Scientist: A phenylalanine on a helix, beside an exposed strand edge, marks this site on MreB, the rod shape-determining protein from Neisseriaceae.

Target: MARINPQNLHKYRLSSVILVALCDDRIELVKVKTRESFVGSAVLPPQANGRSDWDDEQRNNGRNHLPFAHPRTPVTNSRAATEVLKNVLTQSRFSPTAPILIIRPQTRFLNDITDAELNTLRDVALKAGAAQVHMYLKPEFSDNDWGFFESL

Starting minibinder: PSSFIEALPDGNALRPFAERNPDEPPALKIRPDGTLVIYGGLPDSAMPAAARLLKAAAREYFRERRRARR

A model of the two together, with the target as the first chain:
């Protein structure tokens, strides 16, 4: 009987709780409290002024622009995945402070995602600005999920 | 890194990870870093009960630590 993290179970939270559904070419967000949704691109632009790793991306492979699109691996480039997720979170304007993210990996991985892959996704989300990260490995959201998410 | 809490597939009870039947699919885990993992084995109908059990466990945990009196 190890330990429980009580901060996740009983404390009133000022941070927004956001569901994050990862898809090959898009990221879908839902703000839990309001049910408002936002869809952003999961494609890293080929060039960002003064901050692009364009040359490295070309040398790696043609899929660094799509860090979530690999058929067998949930994240192919952690830096690209972080930048994409950070951009989508910023564009949504859902949280003025660091949010709590509940991540659903691409649905093809839900039954067999590994601890190492979960660790990678958690790291990406934290670096993108999350205060806390949780994983949702069920294929469909249902009405009963909202009460659970709101209690976080 | 294993969780120390897991709900049964029917979703009405939580039990320590060490007591789980390894042939049952996982349902809900709390990883050592505090990450909750909600698996496909946790029925939708059990989500409200799981939330209540997690909240009750947190209250009991804090109560017990306070009562330990340094």
């Amino acid at each position: 009987m190890a330990r429980i993290n009580p901060q996740n179970l009983h404390k009133y939270r000022l941070s927004s709780v956001i569901l994050v559904a990862l898809c090959d070419d898009r990221i879908e967000l839902v703000k839990v409290k309001t049910r408002e949704s936002f869809v952003g691109s999961a494609v890293l632009p080929p060039q960002a002024n003064g901050r692009s790793d364009w040359d490295d991306e070309q040398r790696n492979n043609g899929r660094n622009h799509l860090p979530f699109a690999h058929p067998r691996t949930p994240v192919t480039n952690s830096r690209a995945a972080t930048e994409v997720l950070k951009n989508v979170l910023t564009q949504s304007r859902f949280s003025p402070t660091a949010p709590i993210l509940i991540i659903r990996p691409q649905t093809r991985f839900l039954n067999d995602i590994t601890d190492a892959e979960l660790n990678t996704l958690r790291d990406v989300a934290l670096k993108a600005g999350a205060a806390q990260v949780h994983m949702y490995l069920k294929p469909e959201f249902s009405d009963n999920d909202w009460g659970f998410f709101e209690s976080l | 890194p294993s969780s120390f809490i897991e709900a049964l597939p029917d979703g009405n009870a939580l039990r320590p990870f060490a007591e789980r039947n390894p042939d049952e699919p996982p349902a809900l885990k709390i990883r050592p870093d505090g990450t909750l993992v909600i698996y496909g084995g946790l029925p939708d109908s059990a989500m409200p009960a799981a939330a209540r059990l997690l909240k009750a466990a947190a209250r009991e945990y804090f109560r017990e630590r306070r009562r330990a009196r340094r």

Colleague: That is target F148. Binder residues 36–38 pair with the strand at target H134–L137. All structures and binding effects here are computed, not measured.

Scientist: Binder D33 forms a salt bridge with target R122, V37 touches M135 and L137, I38 touches Y136, K138 and F148, and G40 grazes L137 and K138. Do D33Y, V37M, I38F and G40Y weaken the interaction?

Colleague: Yes, the predicted interaction is far weaker, with no reliable placement. Losing the salt bridge or crowding the strand could be responsible.

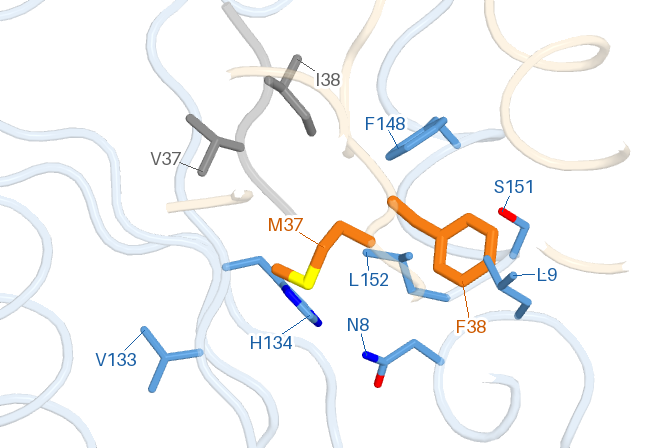
I38F and V37M overlaid on the earlier pose near target H134 and F148, with old side chains gray, new ones orange and target residues blue. Each close-up shows one of several predicted models, with close polar atoms joined by dashes; the description keeps to bonds found in a majority of the models.

Scientist: Binder R31 hydrogen-bonds to target N119, while F17, A18 and P25 make no lasting contact. How would you classify binding with F17Y, A18N, P25R and R31W?

Colleague: Greatly increased in the prediction, making this the reference, our best design so far. W31 lies against target D115, L118, N119 and R122, and R25 hydrogen-bonds to the L110 and N111 backbone. The pose shifts, and binder K29 pairs with D115. The broad ring and added polar contacts plausibly help.

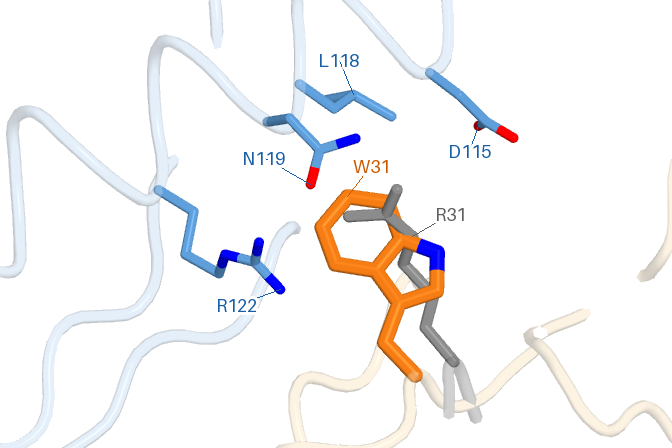
R31W beside target D115, L118, N119 and R122.

Scientist: Consider I38M and D44Y. Binder I38 touches target Y136 and F148, while D44 bonds with K138 and S142. Is binding raised, lowered or preserved?

Colleague: Sharply lowered, the model says. M38 keeps the strand pairing and also reaches D145 and F149, but Y44 only brushes N144 and the pose moves. Losing D44's polar bonds may outweigh the extra contacts.

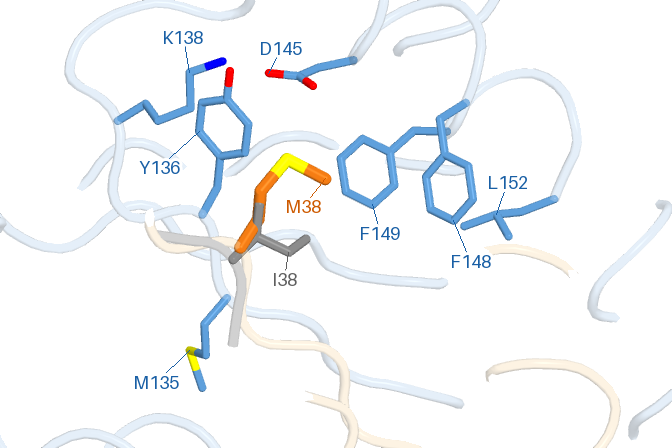
I38M among target Y136, D145, F148 and F149.

Scientist: Binder W31 covers the target's N119 helix, P48 touches F148, and N18 and I30 have no steady partner. Is the N18D, I30L, W31F, P48E design a stronger binder?

Colleague: No, it's predicted to be much weaker, without a dependable pose. The smaller ring may cover less helix, or glutamate may suit F148 poorly.

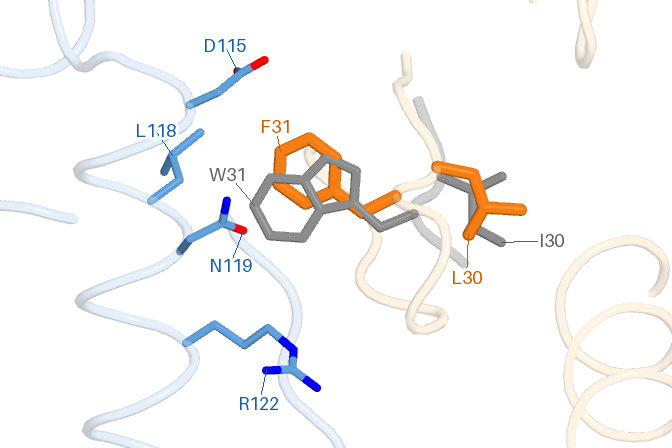
W31F and I30L near target D115, L118, N119 and R122.

Scientist: Binder L36 rests against target H134 and pairs with the M135 backbone, and Y39 touches L137. What's the effect of L36F with Y39L?

Colleague: Negative, strongly so in the prediction. No convincing complex emerges. Phenylalanine may fit poorly at the paired strand, though either mutation could contribute.

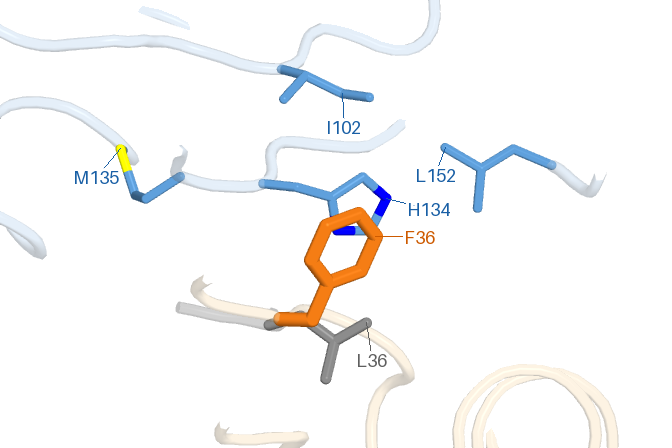
L36F near target H134, M135 and L152.

Scientist: Binder R25 holds the target's L110–N111 backbone, and W31 covers the helix. Would reverting them, R25P and W31R, hurt how it sticks?

Colleague: Yes, it's predicted to hurt badly. P25 loses the contact, R31 offers just a hydrogen bond to N119, and the K29–D115 bridge disappears. Y17 and N18 remain, so the earlier gain seems to depend on R25, W31 or both.

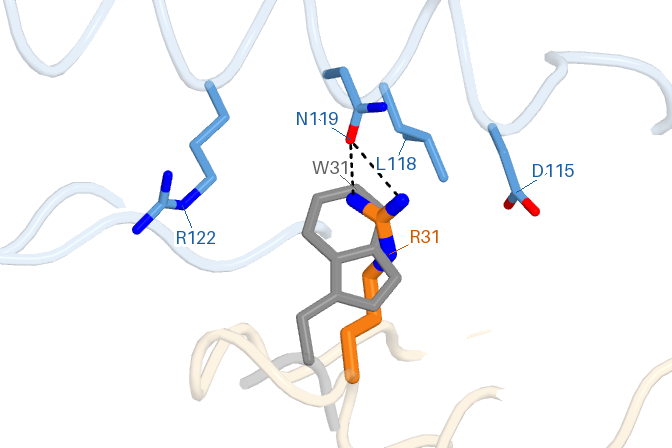
W31R beside target D115, L118, N119 and R122.

Scientist: Binder R25 bonds to target L110 and N111, K29 to D115, L36 to H134 and M135, and D44 to K138 and S142. Do R25W, K29R, L36E and D44N weaken the interaction?

Colleague: Yes, the modelled interaction weakens greatly, and the pose is uncertain. Every one of these mutations changes a side chain's shape or charge at a contact, so the cause is unclear.

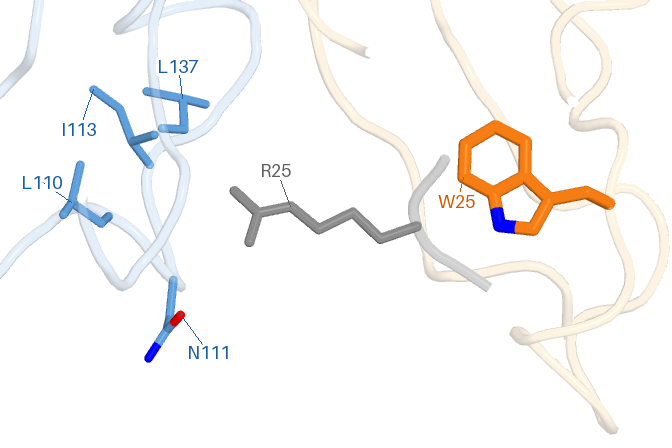
R25W overlaid on the earlier pose near target L110, N111 and I113.

Scientist: Binder L36 lies against target H134, and A51 against F148. How do you classify binding with L36N and A51K?

Colleague: Heavily decreased, by prediction, with no trustworthy docking. Both put polar groups at nonpolar contacts, which probably costs packing.

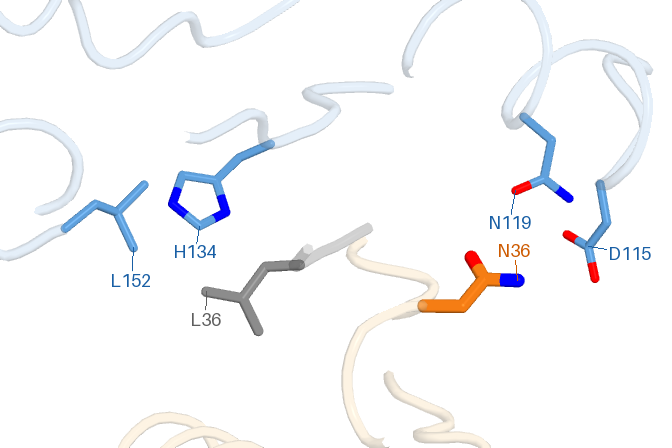
L36N overlaid on the earlier pose, with target H134 and L152.

Scientist: Consider R25T, I38V, Y39L and P48I. Binder R25 reaches target L110 and N111, I38 touches Y136 and F148, Y39 touches L137, and P48 touches F148. What happens to binding?

Colleague: The model lowers it. L39 and I48 keep their partners, but T25 loses the target backbone, V38 loses F148, and binder D44 lets go of K138 and S142. The shorter side chains at 25 and 38 probably lack reach.

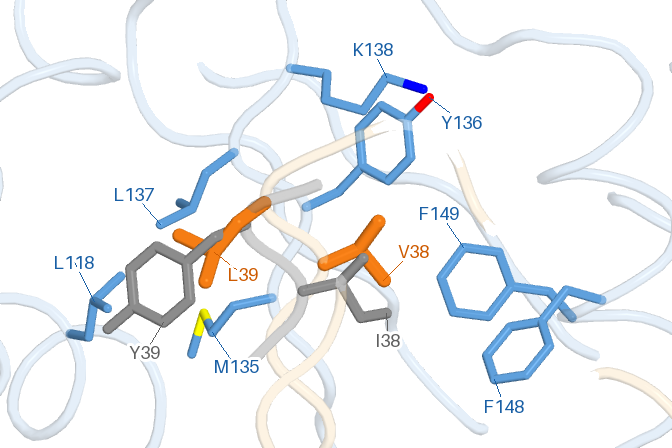
I38V and Y39L near target Y136, L137 and F148.

Scientist: Binder S45 and A46 sit in the helix without steady target contact. Is the S45E, A46E design stronger?

Colleague: Yes, predicted stronger, and it becomes the reference. Neither glutamate engages the target, so contacts don't explain it. Negative charge near a helix's start can stabilize it, which might matter here.

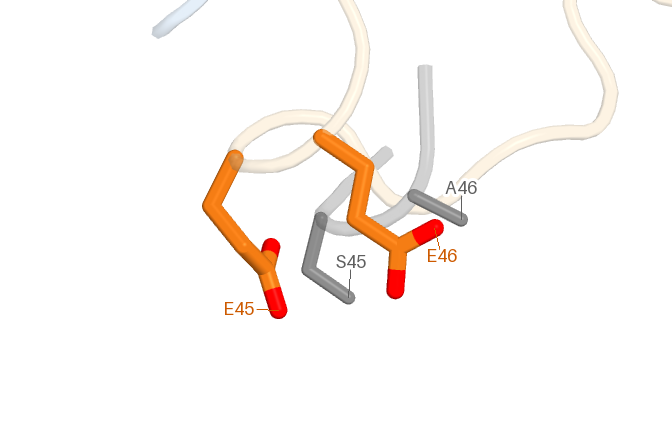
S45E and A46E, with no target residue close enough to draw.

Scientist: Binder D33 pairs with target R122, and V37 touches M135 and L137. What's the effect of D33K with V37I?

Colleague: Very negative in the model, which cannot settle on a pose. Lysine facing arginine likely swaps attraction for repulsion, though the larger isoleucine may also matter.

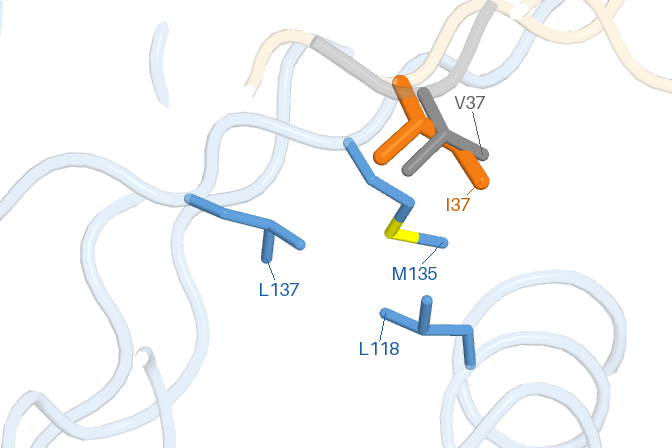
V37I near target L118, M135 and L137.

Scientist: Binder P16, in a strand, and A49, in the helix, have no lasting target partner. Would P16T and A49E hurt?

Colleague: No, they should help, by prediction, and this is the new reference. Neither engages the target, but binder V37 now reaches L118. Threonine suits strands better than proline, so the benefit may be indirect.

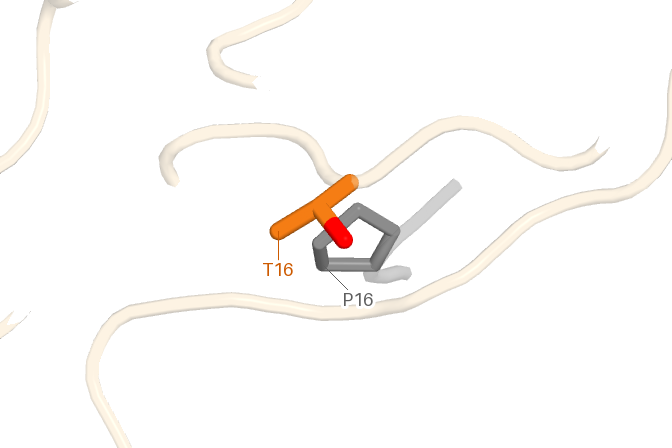
P16T, with no target residue close enough to draw.

Scientist: Binder T35 touches target R122, while M47, P48 and A51 surround F148. Do T35A, M47G, P48I and A51E weaken the interaction?

Colleague: Yes, the computed interaction weakens. A35 meets Q132 and H134 instead, G47 and I48 lose F148, and E51 still touches it. Binder W31 also slips off L118 and N119. Poorer cover of both patches is a plausible cause.

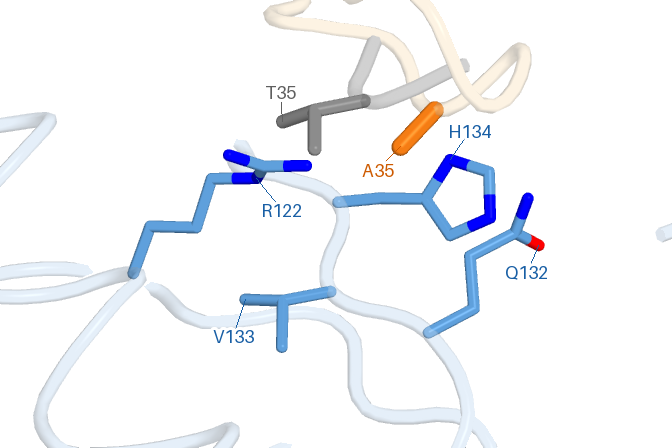
T35A near target R122, Q132, V133 and H134.

Scientist: Binder N21 and A58 make no steady target contact. How do you classify binding with N21H and A58G?

Colleague: Essentially unchanged in the prediction, so the reference stays. Both remain off the interface, which probably explains the tolerance.

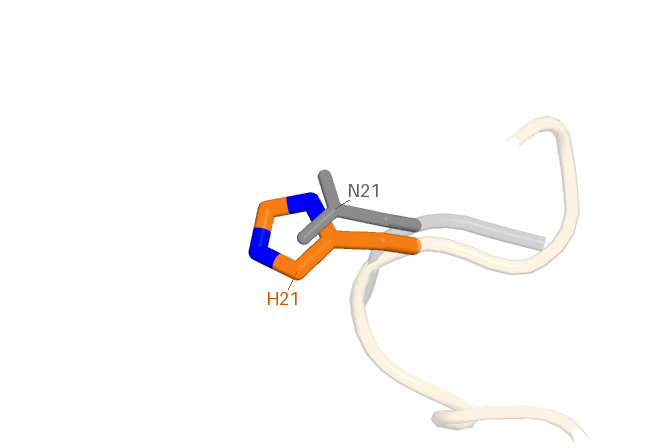
N21H, with no target residue close enough to draw.

Scientist: Consider W31K and V37F. Binder W31 touches target L118, N119 and R122, and V37 touches L118, M135 and L137. Is binding raised, lowered or preserved?

Colleague: Lowered, as modelled. K31 only skims N119, and F37 keeps L118 and M135 but loses L137. Lysine probably cannot replace the ring's broad surface, though F37 may share the blame.

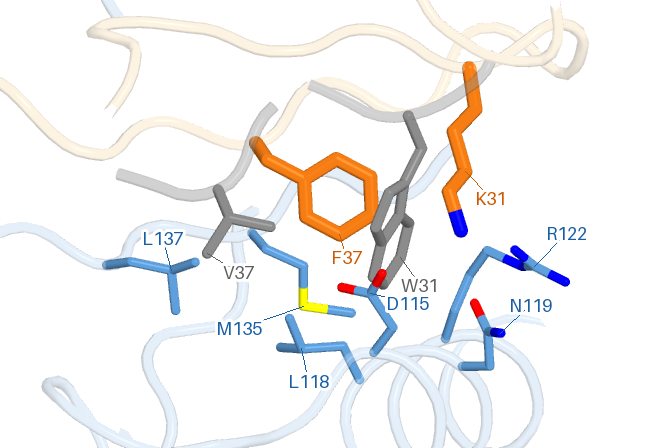
V37F and W31K near target L118, N119, M135 and L137.

Scientist: Binder T35 touches target R122, and V37 touches L118, M135 and L137. Is the T35D, V37Y design stronger?

Colleague: No, it's predicted to be weaker. D35 gains a salt bridge with R122 and Y37 a hydrogen bond to N119, but Y37 loses L137, and binder W31 loses L118, N119 and R122. The new bonds seem to come at the tryptophan's expense.

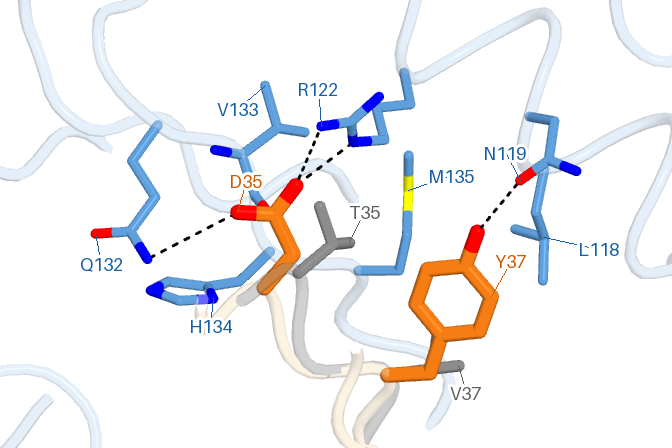
V37Y and T35D near target L118, N119, R122 and V133.

Scientist: Which design is best overall?

Colleague: The one carrying P16T, F17Y, A18N, P25R, R31W, S45E, A46E and A49E. It has a confidently modelled interface and is predicted to bind far better than the start.

Final minibinder: PSSFIEALPDGNALRTYNERNPDERPALKIWPDGTLVIYGGLPDEEMPEAARLLKAAAREYFRERRRARR

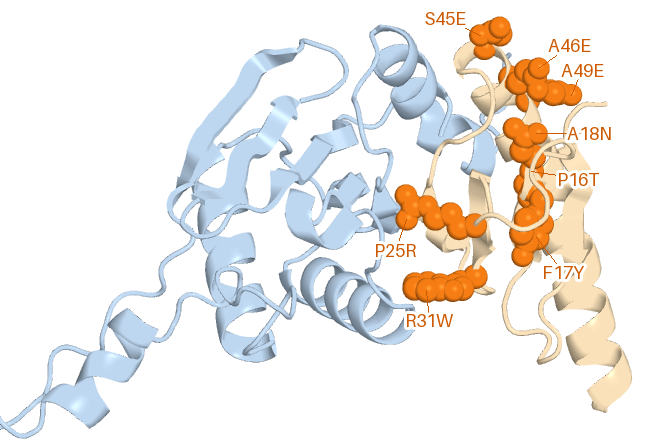
The final complex, target pale blue and binder pale orange, with side chains that differ from the start as orange spheres.

Scientist: So what does this target want from a binder?

Colleague: The predictions favor a strand paired with target H134–K138, carrying aliphatic side chains at binder L36, V37 and I38. They favor a broad aromatic, W31, over target L118, N119 and R122, and nonpolar M47, P48 and A51 around F148. Polar anchors complete the interface: binder R25 to the L110 backbone, K29 to D115, D33 to R122, and D44 to K138 and S142. Glutamates at binder 45, 46 and 49 accompany gains without direct contact.

Mutations came in groups, so individual blame is tentative. Still, the predictions argue against bulkier or polar replacements at binder 36–38, positive charge facing R122, and any change that trims or displaces W31.